Substitutions in an antibody Fv against a peptidyl-prolyl cis-trans isomerase

The target is a peptidyl-prolyl cis-trans isomerase: MPIKKGDKVKVEYTGKLENGEVFDTSEGKEPLEFEVGSGKIIKGFDDALIGMEKNQEKDISLKPEEAYGEPKEELVKKLPKDKLPQDQDPKPGMMLFMKTPDGKQFPAKIKGVDDKEVTIDLNHPLAGKTLNFNIKVVDVSS

The starting Fv, numbered sequentially along each chain, is: VH: QVQLVQSGAEVKKPGASVKVSCKASGYIGPYTIFNWVRQAPGQGLEWMGLIFFYYGSTNYAQKLQGRVTMTTDTSTSTAYMELRSLRSDDTAVYYCARLTLIFGRIYWGQGTLVTVSS VL: DIQMTQSPSSLSASVGDRVTITCKASQNIDDDLGWYQQKPGKAPKRLIYSASFLSSGVPSRFSGSGSGTEFTLTISNLQPEDFATYYCQQRLGFTWTFGQGTKLEIK

Structure prediction before any mutation:
Amino acid sequence: MPIKKGDKVKVEYTGKLENGEVFDTSEGKEPLEFEVGSGKIIKGFDDALIGMEKNQEKDISLKPEEAYGEPKEELVKKLPKDKLPQDQDPKPGMMLFMKTPDGKQFPAKIKGVDDKEVTIDLNHPLAGKTLNFNIKVVDVSS
Amino acid sequence: QVQLVQSGAEVKKPGASVKVSCKASGYIGPYTIFNWVRQAPGQGLEWMGLIFFYYGSTNYAQKLQGRVTMTTDTSTSTAYMELRSLRSDDTAVYYCARLTLIFGRIYWGQGTLVTVSS
Amino acid sequence: DIQMTQSPSSLSASVGDRVTITCKASQNIDDDLGWYQQKPGKAPKRLIYSASFLSSGVPSRFSGSGSGTEFTLTISNLQPEDFATYYCQQRLGFTWTFGQGTKLEIK
């Protein structure tokens, strides 16, 4: 039976950037298991499974709008250095965790540092990137 | 199967340090996070902190800040947790757990018993 | 800091029973809640992620529900292999907080 919204699936996958760099793979791991259409998997990956059948393999290419979206300028912020954890010297390329007043922590990449401020990027690391996946359906259940 | 293999059990005296290793087999994606969790005998699970495997960035539980250091060695696919100034209440099984940001998958090591006694 | 409170701390039930374990967060954590099973001498095993989704290989007799501050784990048709300690866990913002645990004894 072709996969439909609400089906529980197990899939094997390999994800690559346009330059061929692997960013994730299920090789050597348990298959990825999820409910299709639940909203817990990036939309383009989820949508690509509709109509596939067990043992079917497919190559897909997800533009940013089908994956993690384009980078948002409002998620690039400048903060005073004294707002950062004081036990580290901030440098471009560092990944730090920032805490909101309500206790949420977000990863932030440091893009730039000057005498008084740091520029941080709160965008998802794969925002703006096209994601190429090979997907193989290994199990389907309703 | 992805395997996380931790270093063997250790017995330490109060005031010493311990460094537990966690070696991953298979592919480690660029956004992989290693979490460390400990469990004292008969007690619940206690999160100690995390490290981004490739970036090296860490976030430690406040209670352990200043006593714990987490590091990685990308050439050997190994994450490390070092706990210093050991006390008897640091006796626990120490687990590593591997989490990816892509699809949020999680895998656990087998645990490492650290006993702190005089 | 987010606190997770489980109830009950322990319970006994028979094979075939339906049991419910609850977990309360000290603040809204949306659906960023997992349920774990731990058997003596073993690492925890994730049963449920995002409050309600079964992890790979977990029998359908396990189910999770809730959002915000109150969550439940339900085990239907209890089996002998289900005796274990169960933990809820929040992951809001990549920090982890576990509930104190619920010991399920079956006979």

All structures and binding effects here are computed rather than measured, and may be mistaken.

Round 1 changes VH Ser57 to Ala and VL Phe53 to Tyr, and modelling suggests better binding. VH Ala57 gives up a hydrogen bond to the backbone of target Met95 but touches both Met95 and Phe97. VL Tyr53 still lies against target Ser38 and Lys40, and adds a hydrogen bond to the Ser38 backbone. Either substitution could explain the gain, and both enter the baseline, the best design so far.

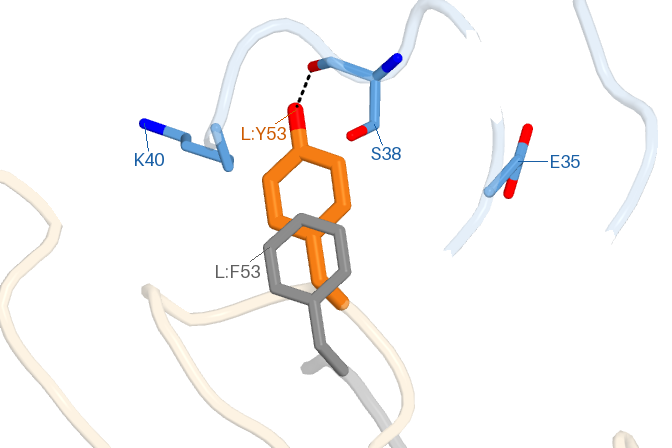
VL Phe53 to Tyr near target Ser38 and Lys40, with the old side chain gray, the new one orange and target residues blue. Each close-up shows one of several predicted models, with close polar atoms joined by dashes; the text goes by what most predictions agree on, which may be fewer bonds.

Round 2 changes VH Thr100 to Tyr and VH Tyr107 to Leu. Predicted binding is far worse than the baseline's. VH Tyr100 meets target Lys29, but VH Leu107 loses that contact. VH Arg105 also loses a backbone hydrogen bond and sits near the like charge of target Lys29, which may add to the cost.

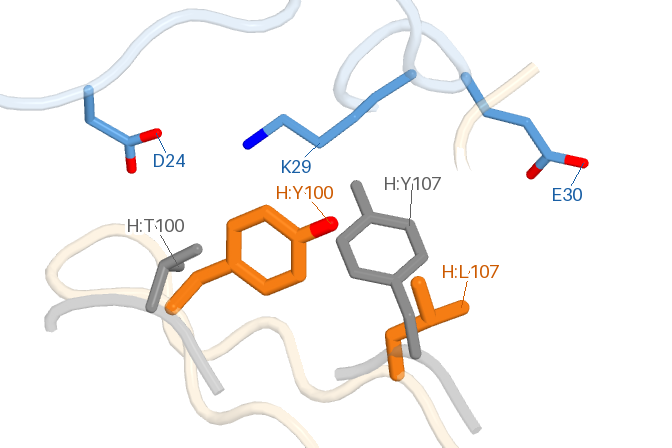
VH Thr100 to Tyr and VH Tyr107 to Leu near target Asp24, Lys29 and Glu30.

Round 3 changes VH Ala57 to Val and VH Phe103 to Asn. Due to this pair, the modelled interaction is severely undermined. The variant cannot be placed reliably, so its contacts are unknown. VH Phe103 normally fills a pocket of target Tyr13, Leu32, Ile41, Phe45 and Phe133, which a small polar amide probably suits poorly.

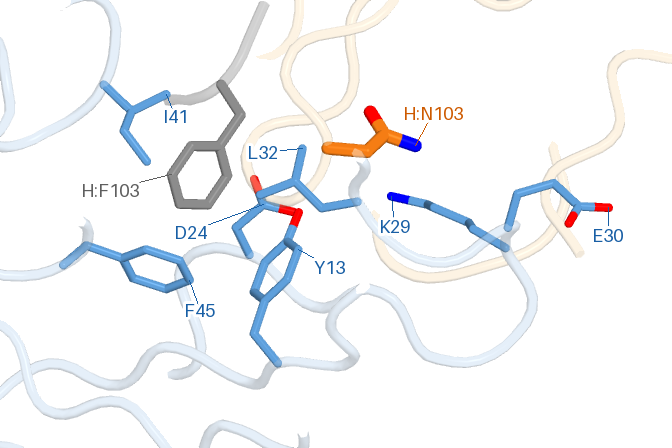
VH Phe103 to Asn, laid onto the baseline pose, among target Tyr13, Leu32, Ile41 and Phe45.

Round 4 changes VH Arg105 to Lys, and the calculation suggests far poorer binding. The arginine hydrogen-bonds to the backbone of target Glu30 and Pro31 and rests on Leu32, whereas lysine yields no dependable complex. Positive charge alone therefore seems insufficient, and arginine's reach and multiple hydrogen-bond donors probably matter.

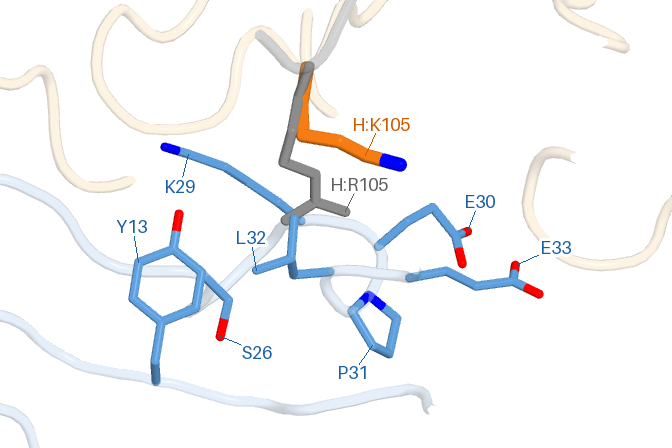
VH Arg105 to Lys near target Glu30, Pro31 and Leu32.

Round 5 changes VL Leu92 to Asp. Binding is predicted to surpass that of the baseline. Leucine only grazes target Lys104, while aspartate lies against it and forms a salt bridge. A marginal nonpolar contact becomes a charge pair, the likely source of the gain, and VL Asp92 is kept.

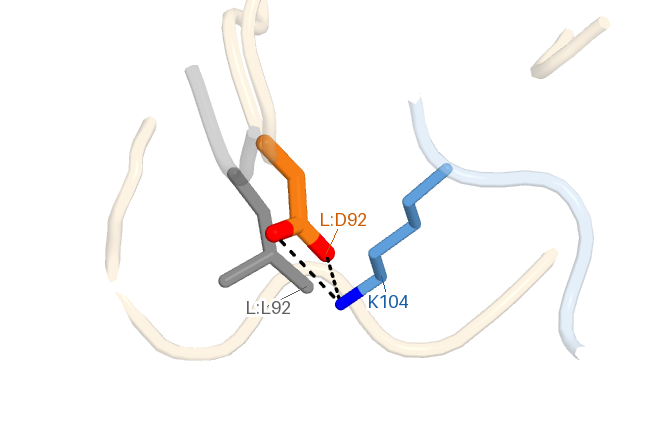
VL Leu92 to Asp beside target Lys104.

Round 6 changes VH Pro30 to Phe and VH Arg105 to Tyr, which greatly weakens the computed interaction. VH Phe30 trades packing on target Phe23 for a backbone hydrogen bond with target Val22, while VH Tyr27 loses its own bond there. VH Tyr105 still bonds to the target backbone at Glu30 and Pro31, and adds Leu32. Losing proline's rigidity or arginine's salt bridge to target Glu30, seen in this baseline, could be responsible.

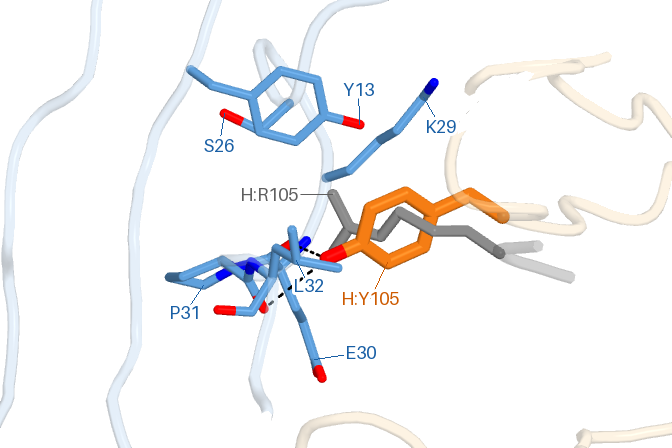
VH Arg105 to Tyr near target Glu30, Pro31 and Leu32.

Round 7 changes VH Tyr31 to Trp and VH Leu50 to Arg, and modelling points to much poorer binding. VH Trp31 keeps contact with target Pro125 but loses Leu126. VH Arg50 still meets target Phe97, though it brings a charge to a hydrophobic patch, and VH Tyr55 loses its hydrogen bond to target Lys109. Either substitution may be at fault.

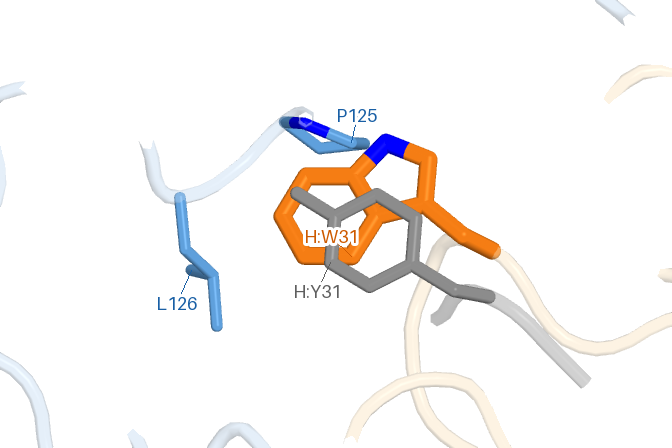
VH Tyr31 to Trp beside target Pro125 and Leu126.

Round 8 changes VH Asn59 to Trp and VL Tyr53 to Asn. Expected binding falls far below the baseline's. VH Trp59 retains contact with target Phe97 and Gln105 and gains a hydrogen bond to the latter. The shorter VL Asn53 still touches target Lys40 but no longer bonds to Ser38. That loss may contribute, although the contacts hardly explain so large a drop.

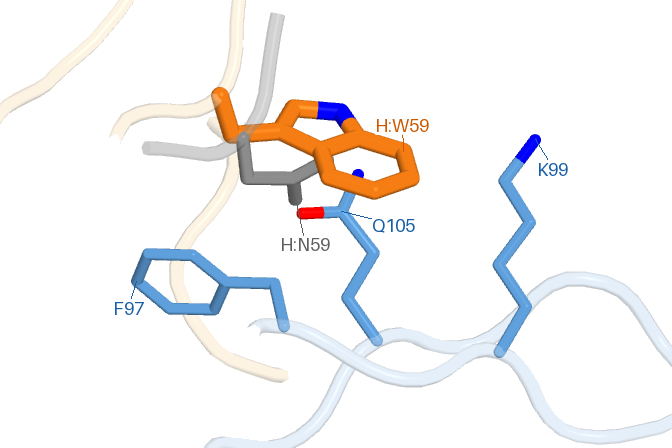
VH Asn59 to Trp near target Phe97, Lys99 and Gln105.

Round 9 changes VH Phe103 to Glu and VL Ser56 to Thr. With these, the predicted interaction is badly undermined, and no trustworthy structure emerges. Threonine retains a hydroxyl like the one serine offers target Glu33. Glutamate is the likelier culprit, since burying a carboxylate in the target's hydrophobic pocket should be costly.

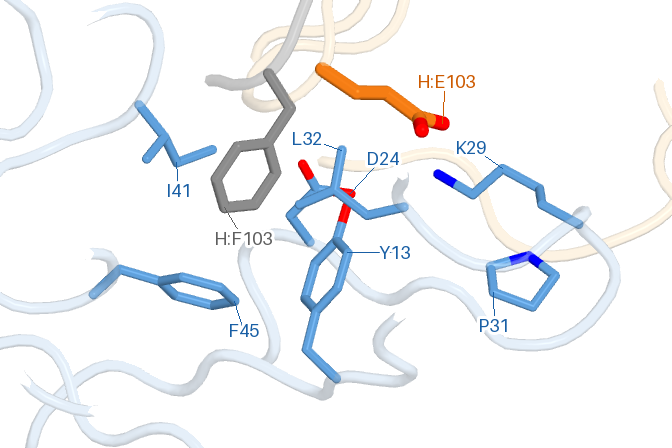
VH Phe103 to Glu with target Tyr13, Leu32, Ile41 and Phe45.

Round 10 changes VH Arg98 to Trp and VH Ile102 to Tyr, and the calculation indicates far poorer binding. VH Trp98 replaces a like-charge approach to target Lys29 with packing. VH Tyr102 keeps target Phe23 and Tyr68, loses Leu126 and reaches Ile42 and Phe133. These contacts look reasonable and leave the result unexplained, though the larger rings may fit with strain.

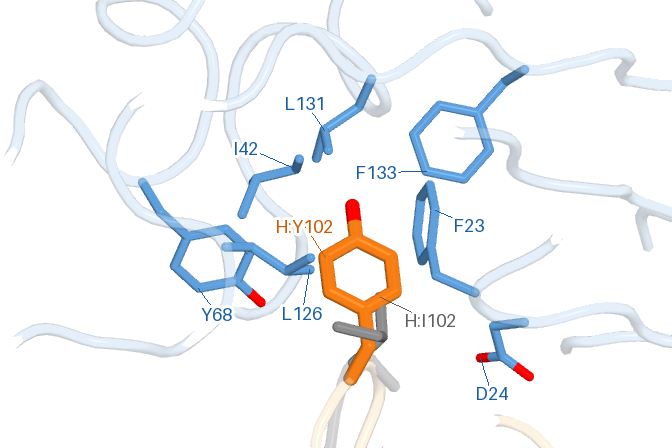
VH Ile102 to Tyr among target Phe23, Ile42, Tyr68, Leu126 and Phe133.

Round 11 changes VH Phe52 to Trp and VL Phe94 to Leu. Computed binding is worse than the baseline's. VH Trp52 covers target Met95, Phe97 and Pro107 as before, although nearby VH Tyr55 loses target Lys109. VL Leu94 keeps target Phe97 and Pro107 but misses Phe106, suggesting less complete packing.

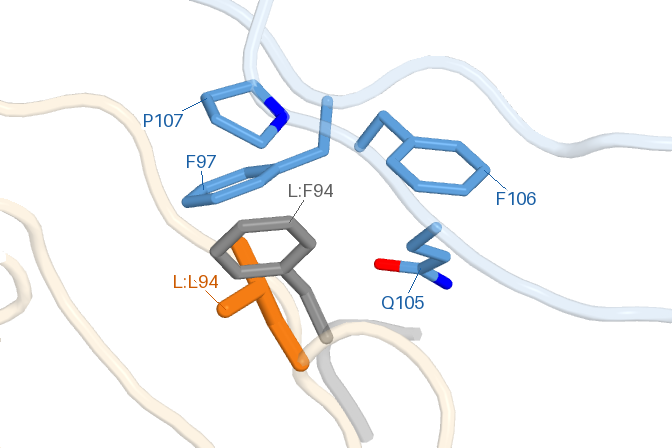
VL Phe94 to Leu near target Phe97, Phe106 and Pro107.

Round 12 changes VL Ser50 to Arg, which leaves the modelled interaction essentially undisturbed. Serine sits against target Lys40, whereas arginine scarcely reaches it, perhaps avoiding repulsion by keeping its charge away. The baseline retains the serine.

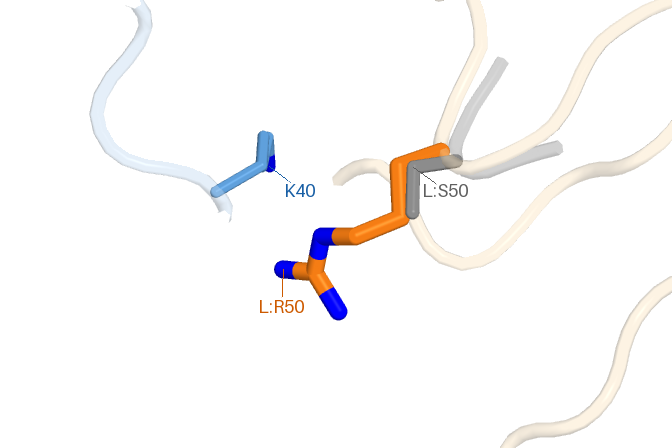
VL Ser50 to Arg beside target Lys40.

Round 13 changes VL Phe94 to Leu alone, and modelling suggests far poorer binding. Contact with target Phe106 is again lost, and a new backbone hydrogen bond with target Gln105 does not compensate. The aromatic ring appears important here. The milder loss in round 11 hints that VH Trp52 partly offsets its removal.

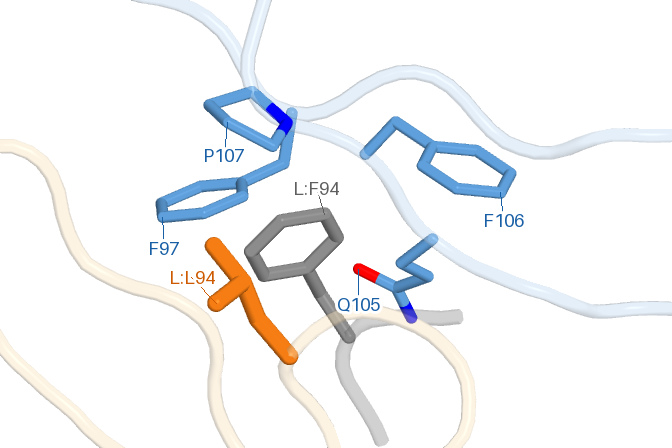
VL Phe94 to Leu with target Phe97, Gln105, Phe106 and Pro107.

Round 14 changes VH Tyr54 to His and VL Tyr49 to Asp. Predicted binding is better than the baseline's. Neither tyrosine touches the target consistently, nor does VH His54, but VL Asp49, a framework residue, forms a salt bridge with target Lys40. VL Gly57 and VL Gly93 also gain backbone hydrogen bonds to target Glu33 and Gln105, respectively. The salt bridge is a plausible cause, though untested alone, and both substitutions are kept.

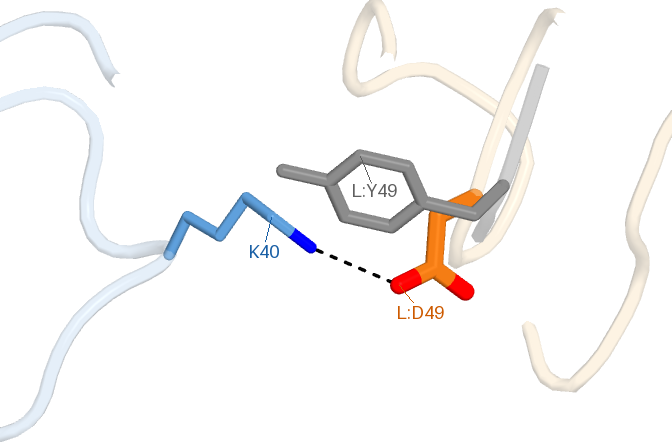
VL Tyr49 to Asp beside target Lys40.

The best design carries VH His54, VH Ala57, VL Asp49, VL Tyr53 and VL Asp92, and is predicted to bind far better than the start, with a confidently modelled interface: VH: QVQLVQSGAEVKKPGASVKVSCKASGYIGPYTIFNWVRQAPGQGLEWMGLIFFHYGATNYAQKLQGRVTMTTDTSTSTAYMELRSLRSDDTAVYYCARLTLIFGRIYWGQGTLVTVSS VL: DIQMTQSPSSLSASVGDRVTITCKASQNIDDDLGWYQQKPGKAPKRLIDSASYLSSGVPSRFSGSGSGTEFTLTISNLQPEDFATYYCQQRDGFTWTFGQGTKLEIK

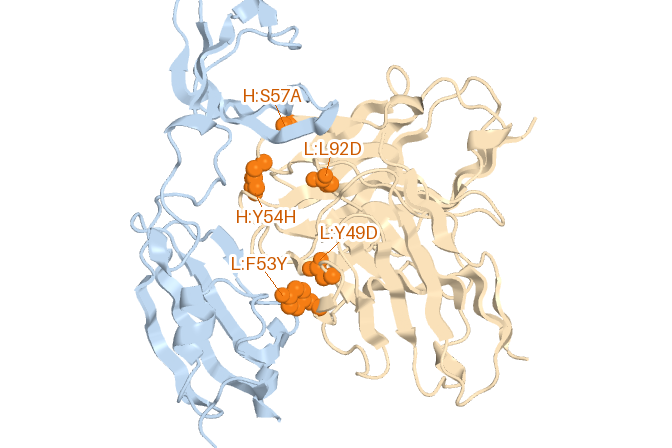
The final complex, with the target pale blue, the binder pale orange and side chains that differ from the start as orange spheres.

The predictions favor a hydrophobic core, with aromatic VH Phe103 in the pocket around target Tyr13 and Phe45, and compact VH Ile102 against target Phe23 and Leu126. A second patch, around target Met95, Phe97 and Pro107, takes the ring of VL Phe94 alongside nonpolar VH Leu50 and VH Phe52. Among polar contacts, they favor VH Arg105 and VL Tyr53 bonding to the target backbone, and acidic side chains at VL positions 49 and 92 facing target Lys40 and Lys104. They disfavor lysine at VH position 105 and leucine at VL position 94. On the weaker evidence of paired substitutions, they also discourage polar or charged groups in the hydrophobic sites and extra bulk at VH position 102.